Scientist: The target is a NACHT-NTPase and P-loop NTPases N-terminal domain-containing protein from Cyanophyceae: MDPITTAIVAALASDLTKTAIKHSYNALKSAFKKKFGSDSDLVEAVNGLEKKPDSEGRKATLQEEVENTKVNDDPDILQLAQDLLNQLKDQPGGEQVITQTISHVKYAATSGTGTASIGNVTEHQASEGN

The starting design is a 91-residue minibinder: NIEEDEKELEKLRKELDELIEEVLEKMDRVFETGSPEDYLKLYKAWLKSYKVLERMLEKARNNPKKRKQVIKLMEQDVRIMKMVFEDYLQQ

Here is the predicted structure of the unmutated complex.
Amino acid sequence: MDPITTAIVAALASDLTKTAIKHSYNALKSAFKKKFGSDSDLVEAVNGLEKKPDSEGRKATLQEEVENTKVNDDPDILQLAQDLLNQLKDQPGGEQVITQTISHVKYAATSGTGTASIGNVTEHQASEGN
Amino acid sequence: NIEEDEKELEKLRKELDELIEEVLEKMDRVFETGSPEDYLKLYKAWLKSYKVLERMLEKARNNPKKRKQVIKLMEQDVRIMKMVFEDYLQQ
């Protein structure tokens, strides 16, 4: 389970008007910009999800970029993501948002972020021998 | 009193939100140029936001939950600034 993707998706699904959550989110995004550049594919994936926070395709793109960049191996970035998750848990309903986000991201990745297009076409046409 | 502290804390929170936007703009400039001038501008913007955080910490002294939240913001702020200034300090 990828805590970095989960934290970003859950933050964007929640109310970012809370200063603590906004601050933690901005800190994580700034760390991406510092390490990979403001015009990197990872930062572009974050920006794209900000524009359409409930887009399954953009959630999948973010997850792919998190995997490709191996940011999960960076202990400072992991700590910033964990800090954001903790802030989200502290708000009312925050654990439910995180749990729903984990299930949703896991489903998108398992059903094929890389095969979602193929899965949608293939599963629609080929479910159990279609 | 406690009610005045809470009112001032909300004013400081709004001020912090505005100052953080300036910090983010200056940080983007540092990422683009890496120039000593832009690092200095970022440092000055960060100092303004950090002074607001210090005032928020004082005004939260009678609200342990909010005081803990402010301390966490200060820790996160220091963490990201250390990461950003690391390259400059190694020159």
């Amino acid at each position: 389970m990828d805590p970095i993707t989960t934290a970003i998706v859950a933050a964007l699904a929640s109310d970012l008007t809370k200063t603590a959550i906004k601050h933690s989110y901005n800190a994580l995004k700034s760390a991406f910009k510092k390490k990979f550049g403001s015009d990197s594919d990872l930062v572009e994936a974050v920006n794209g999800l900000e524009k359409k926070p409930d887009s399954e395709g953009r959630k999948a793109t973010l997850q792919e970029e998190v995997e490709n960049t191996k940011v999960n191996d960076d202990p400072d970035i992991l700590q910033l993501a964990q800090d954001l998750l903790n802030q989200l848990k502290d708000q009312p309903g925050g654990e439910q948002v995180i749990t729903q986000t984990i299930s949703h991201v896991k489903y998108a990745a398992t059903s094929g972020t890389g095969t979602a297009s193929i899965g949608n076409v293939t599963e629609h046409q080929a479910s159990e021998g279609n | 009193n406690i009610e005045e502290d809470e009112k001032e804390l909300e004013k400081l929170r709004k001020e912090l939100d505005e100052l953080i936007e300036e910090v983010l703009e200056k940080m983007d400039r540092v990422f683009e140029t890496g120039s000593p001038e832009d690092y200095l501008k970022l440092y000055k913007a960060w100092l303004k936001s950090y002074k607001v955080l210090e005032r928020m910490l004082e005004k939260a002294r009678n609200n342990p939950k909010k005081r803990k939240q402010v301390i966490k913001l200060m820790e996160q702020d220091v963490r990201i600034m250390k990461m950003v200034f690391e390259d400059y300090l190694q020159q």

How does it sit?

Colleague: Its first and third helices meet the target's helical stretch from T19 to K34, and the third also reaches target residues D76 to D83. All structures and binding changes here are computed predictions, not observations.

Scientist: With that as the baseline, what does Q76Y in helix 3 do?

Colleague: The predicted effect is negative. Glutamine hydrogen-bonds to target S24 and rests against target D83. The tyrosine design has no reliable pose, so poor accommodation of the ring is only a guess.

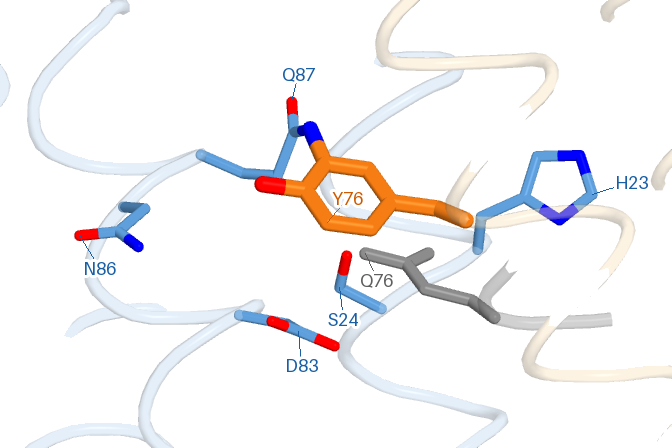
Q76Y near target H23, S24, D83 and Q87, with the old side chain gray, the new one orange and target residues blue. The close-ups each come from a single predicted structure, whose polar contacts are dashed; a bond that most other predictions lack is treated as absent in the text.

Scientist: And its neighbor, D77N?

Colleague: Also negative in the prediction. Aspartate lies against target H23, and asparagine keeps the shape without the charge. That charge may matter, though the new design cannot be placed with confidence.

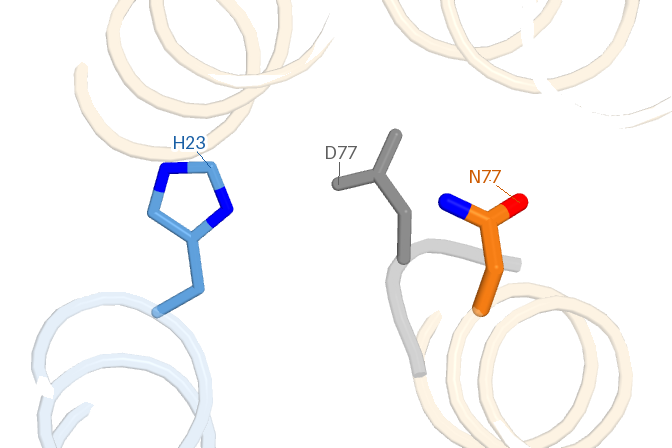
D77N beside target H23.

Scientist: What about L24E, in helix 1?

Colleague: It has a negative predicted effect. Leucine leans on target N26, and a charged side chain may be a poor substitute for that nonpolar surface. Where the glutamate ends up is uncertain.

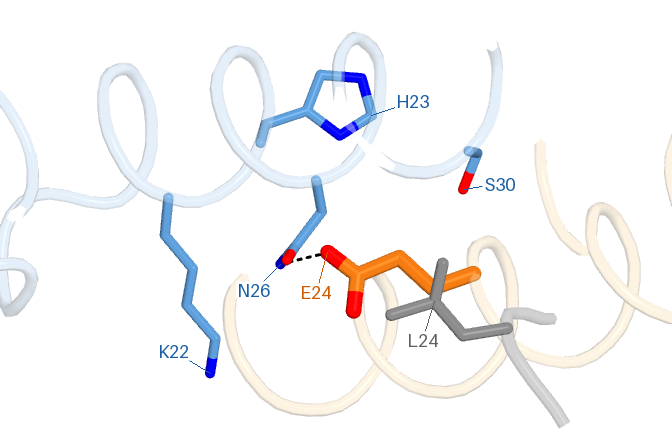
L24E with target K22, H23, N26 and S30.

Scientist: Further along that helix, F31T?

Colleague: The prediction is negative. Phenylalanine lies against target K33 and K34, whose long hydrocarbon stems can suit a ring. Threonine is probably too short to cover them, but there is no dependable pose to check.

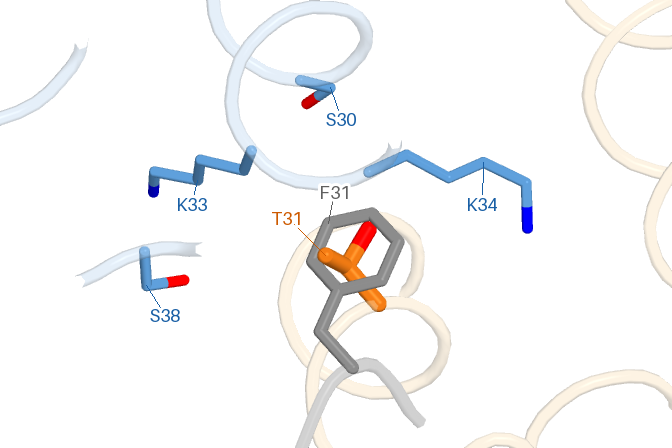
F31T with target S30, K33, K34 and S38.

Scientist: What happens with R13E, earlier in helix 1?

Colleague: The predicted effect is strongly positive, and this becomes the baseline. Arginine hydrogen-bonds to target T19, which glutamate only grazes. Elsewhere, binder Q69 gains contact with target A20 and a hydrogen bond to target Q87, and binder Q76 reaches target L80, while binder E21 loses its salt bridge to target K22. The charge reversal may suit this lysine-bearing target helix and let helix 3 settle better.

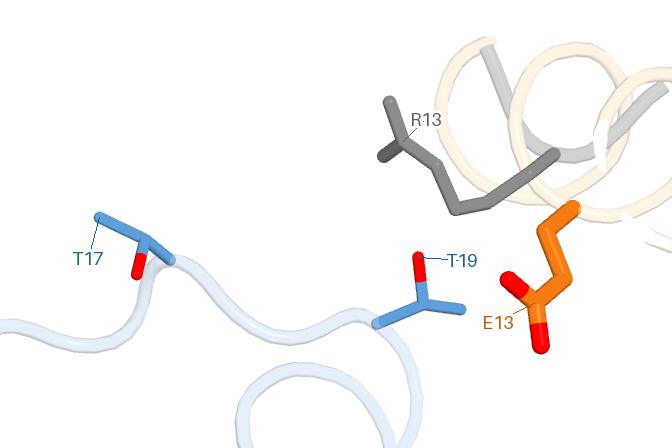
R13E near target T17 and T19.

Scientist: On that baseline, how does Q76L fare?

Colleague: Its predicted effect is strongly negative. Leucine touches target H23, S24 and A27 but cannot make glutamine's hydrogen bond to S24. The bond from binder Q69 to target Q87 also goes, although binder R79 gains a salt bridge to target D83. Taken with the tyrosine design, this suggests the site prefers a compact polar amide.

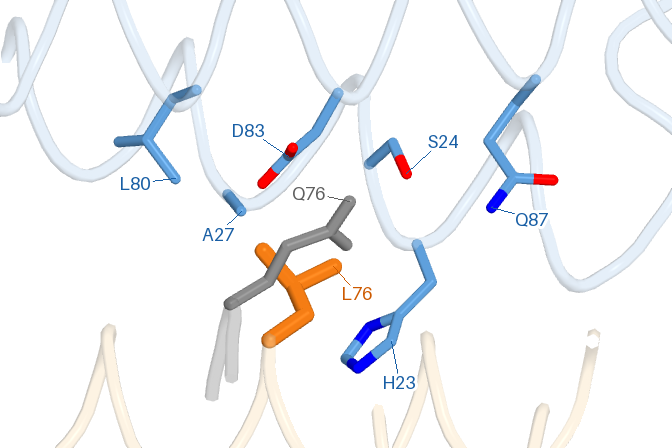
Q76L among target H23, S24, A27, L80 and D83.

Scientist: And L24D?

Colleague: Strongly negative, as modelled. Aspartate replaces leucine's packing against target N26 with a hydrogen bond to it. Both acids fare poorly here, so a new hydrogen bond probably cannot repay the cost of stripping water from a charge and giving up nonpolar contact.

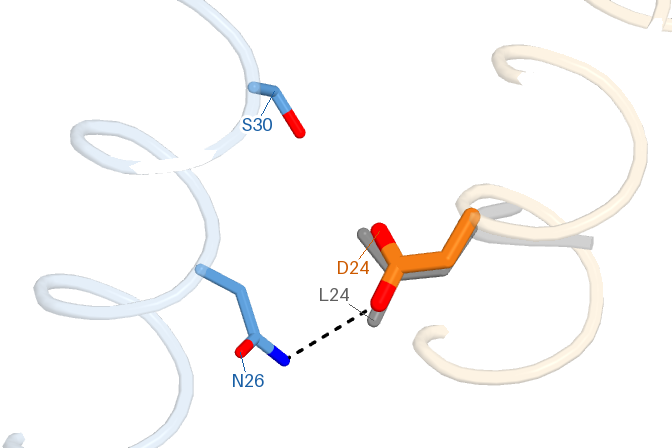
L24D beside target N26 and S30.

Scientist: What does L73M do in helix 3?

Colleague: The predicted effect is positive, so M73 joins E13 in the baseline. Leucine touches target A20 and H23, and methionine keeps both while extending to T19. Its longer, flexible chain seems to outweigh losses elsewhere, including binder Q69's hydrogen bond to target Q87.

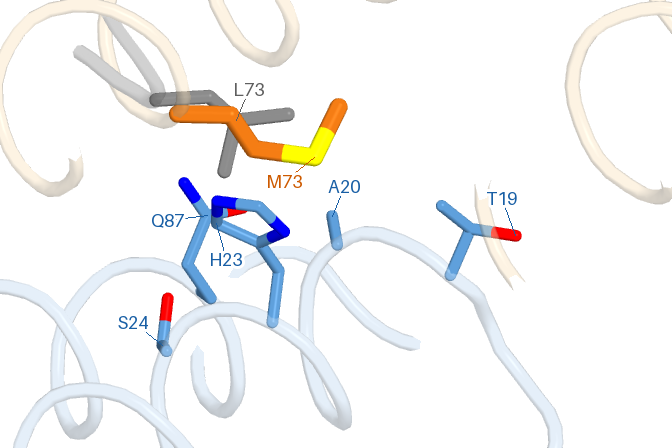
L73M with target T19, A20, H23, S24 and Q87.

Scientist: How about E13L?

Colleague: That comes out negative in the prediction. In this baseline glutamate rests against target T19, and leucine does too. The contacts do not explain the difference, though losing the negative charge might.

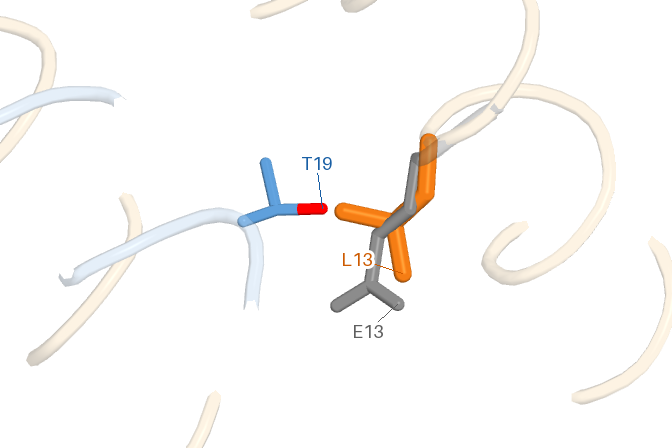
E13L beside target T19.

Scientist: And D87G, near the end of helix 3?

Colleague: The predicted effect is neutral, and the baseline keeps aspartate. Its salt bridge to target K34 disappears, and glycine makes no lasting contact. That bridge apparently adds little, perhaps because water competes for it at the edge of the interface.

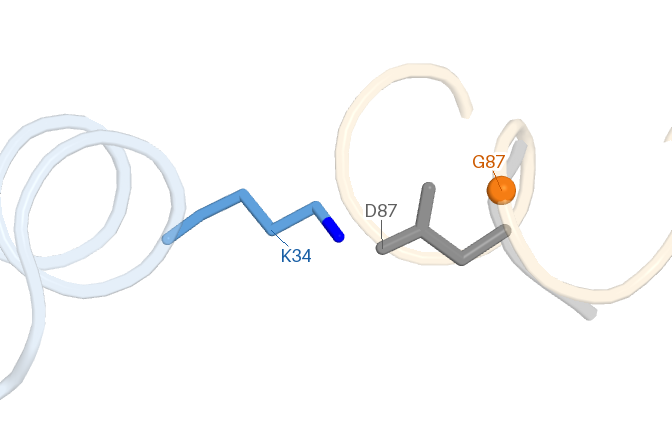
D87G beside target K34.

Scientist: What comes of D77Y?

Colleague: A large negative effect is predicted. Aspartate now hydrogen-bonds to target H23, whereas tyrosine merely lies against it. Added contacts elsewhere do not compensate, which suggests that the histidine favors a small, charged hydrogen-bond acceptor.

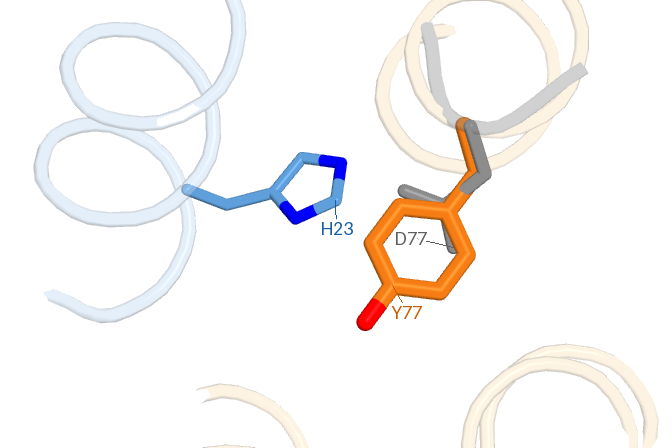
D77Y beside target H23.

Scientist: What about tyrosine at another position, M73Y?

Colleague: Essentially no predicted effect, so methionine stays. Tyrosine covers the same target residues, T19, A20 and H23, and adds a hydrogen bond to the backbone of A20. A ring can evidently fit, but the extra bond brings no net gain.

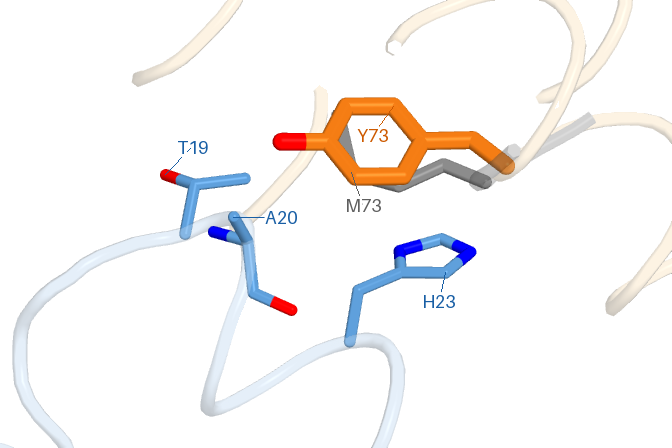
M73Y with target T19, A20 and H23.

Scientist: How does D77N fare on the present baseline?

Colleague: The predicted effect is negative again. Aspartate's hydrogen bond to target H23 gives way to a glancing contact. Since asparagine is nearly the same size, this points to the carboxylate itself as what matters.

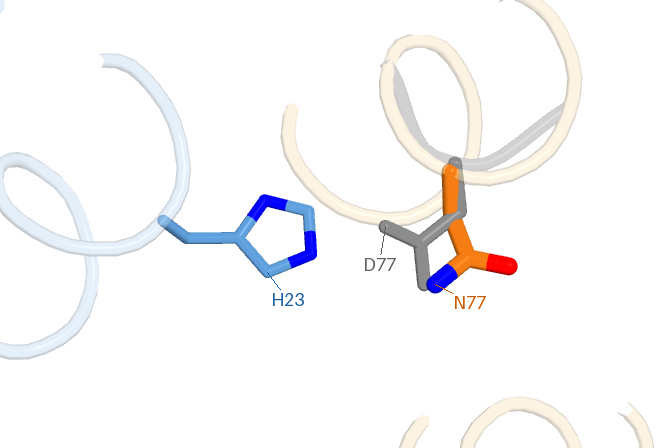
D77N shown with target H23.

Scientist: And E13H?

Colleague: Negative, according to the prediction. Histidine touches target T19 as glutamate does, and the design gains a backbone hydrogen bond between binder M73 and target H23. Arginine, leucine and histidine all trail glutamate, which fits a preference for negative charge, although no salt bridge from E13 appears.

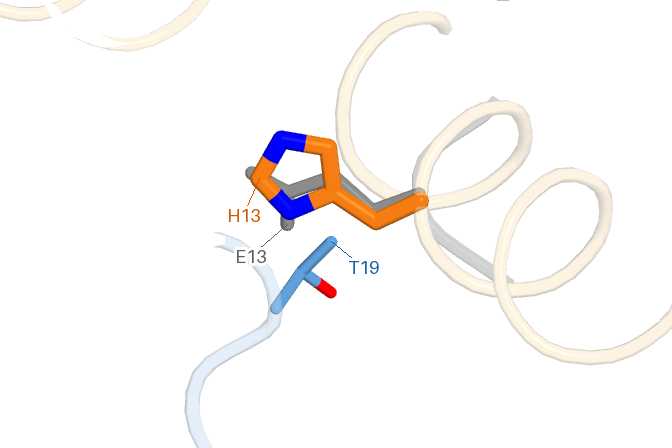
E13H beside target T19.

Scientist: What does M73F do?

Colleague: Its predicted effect is strongly negative. Phenylalanine keeps target A20 and H23 but loses T19, and binder K72 moves its salt bridge from target D83 to D90. Methionine and tyrosine both reach target T19, while leucine and phenylalanine do not, so that reach may be what separates them.

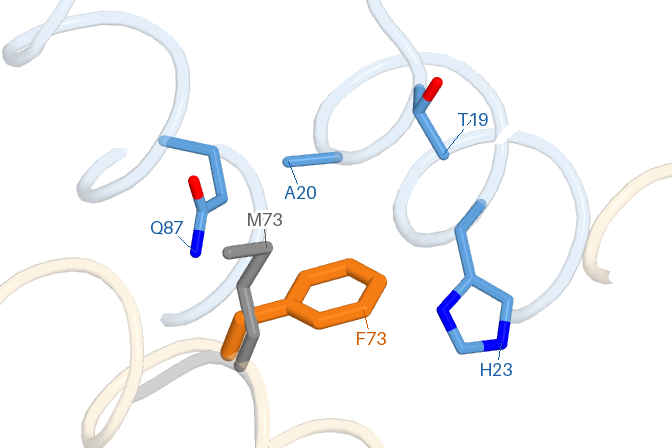
M73F near target T19, A20, H23 and Q87, with the old binder laid onto the new pose.

Scientist: Back in helix 1, E21I?

Colleague: The prediction is neutral, and the baseline stands. Glutamate has no persistent contact with the target in this baseline, and neither does isoleucine, so there is probably little to gain or lose.

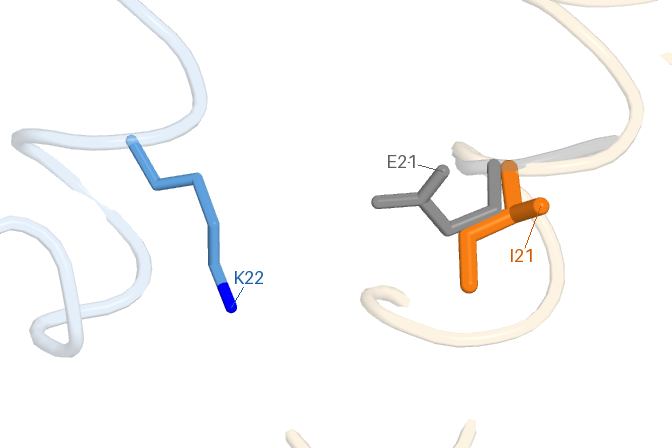
E21I near target K22.

Scientist: And K65N, early in helix 3?

Colleague: Predicted binding stays about the same, and lysine is retained. It hydrogen-bonds to the backbone of target D90, while asparagine finds no stable partner. That peripheral bond appears dispensable.

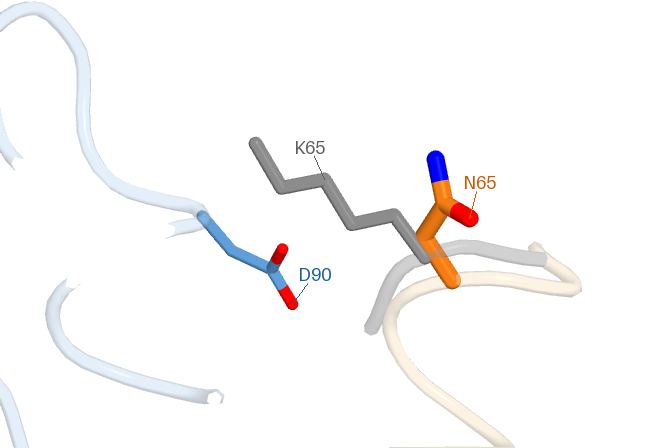
K65N near target D90.

Scientist: What about I80L, in the same helix?

Colleague: The predicted effect is positive, and the change enters the baseline. Both side chains sit against target A27, S30 and A31. Leucine gives up isoleucine's contact with the target's own L80, while binder M83 gains target I77. Moving the branch farther from the backbone may let the helices nest more comfortably.

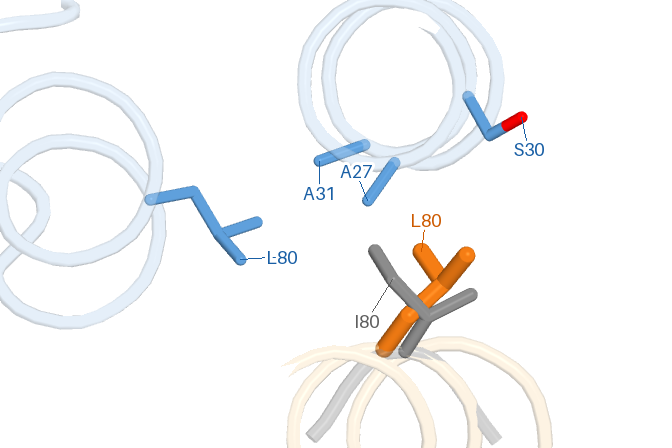
Binder change I80L among target A27, S30, A31 and L80.

Scientist: And K72N, also in helix 3?

Colleague: It is neutral in the prediction and is not carried forward. Lysine forms a salt bridge with target D83, whereas asparagine only brushes target Q87. This seems to be another charge pair worth little on balance.

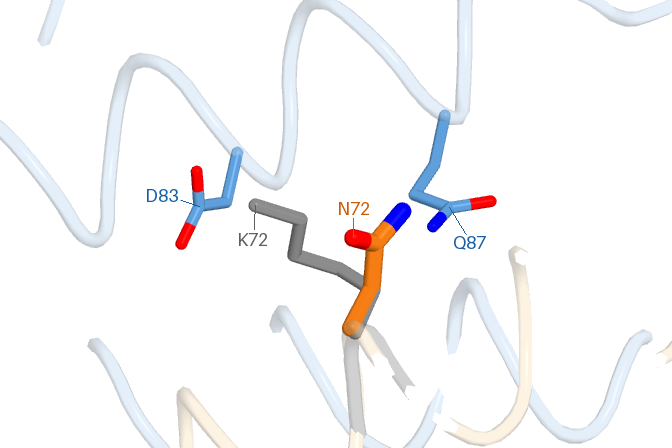
K72N near target D83 and Q87.

Scientist: Which design is best overall?

Colleague: The one carrying R13E, L73M and I80L. Its predicted binding is far better than the start's, and its interface is modelled with confidence. Its sequence is: NIEEDEKELEKLEKELDELIEEVLEKMDRVFETGSPEDYLKLYKAWLKSYKVLERMLEKARNNPKKRKQVIKMMEQDVRLMKMVFEDYLQQ

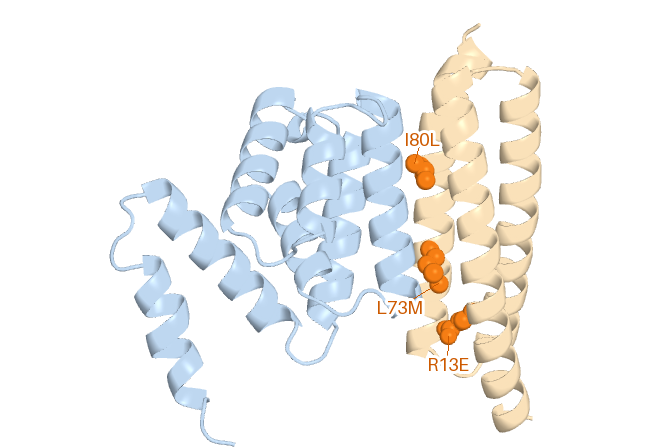
The final complex, with the target pale blue, the binder pale orange and the side chains changed by R13E, L73M and I80L as orange spheres.

Scientist: So what does this target want from a binder?

Colleague: The predictions favor nonpolar side chains along the target's T19 to K34 helix. That means binder L24 against target N26, binder F31 across target K33 and K34, and leucine at binder position 80 over the small target residues A27, S30 and A31. At binder position 73 they favor methionine or tyrosine, which reach target T19. Among polar residues, they favor binder Q76 bonded to target S24, binder D77 bonded to target H23, and glutamate at binder position 13.

They disfavor acids at binder position 24, threonine at 31, phenylalanine at 73, leucine or tyrosine at 76, and loss of the negative charge at 13 or 77. Binder positions 21, 65, 72 and 87 each tolerate the change tried, so a hydrogen bond or salt bridge seen in a model does not necessarily contribute much to predicted binding.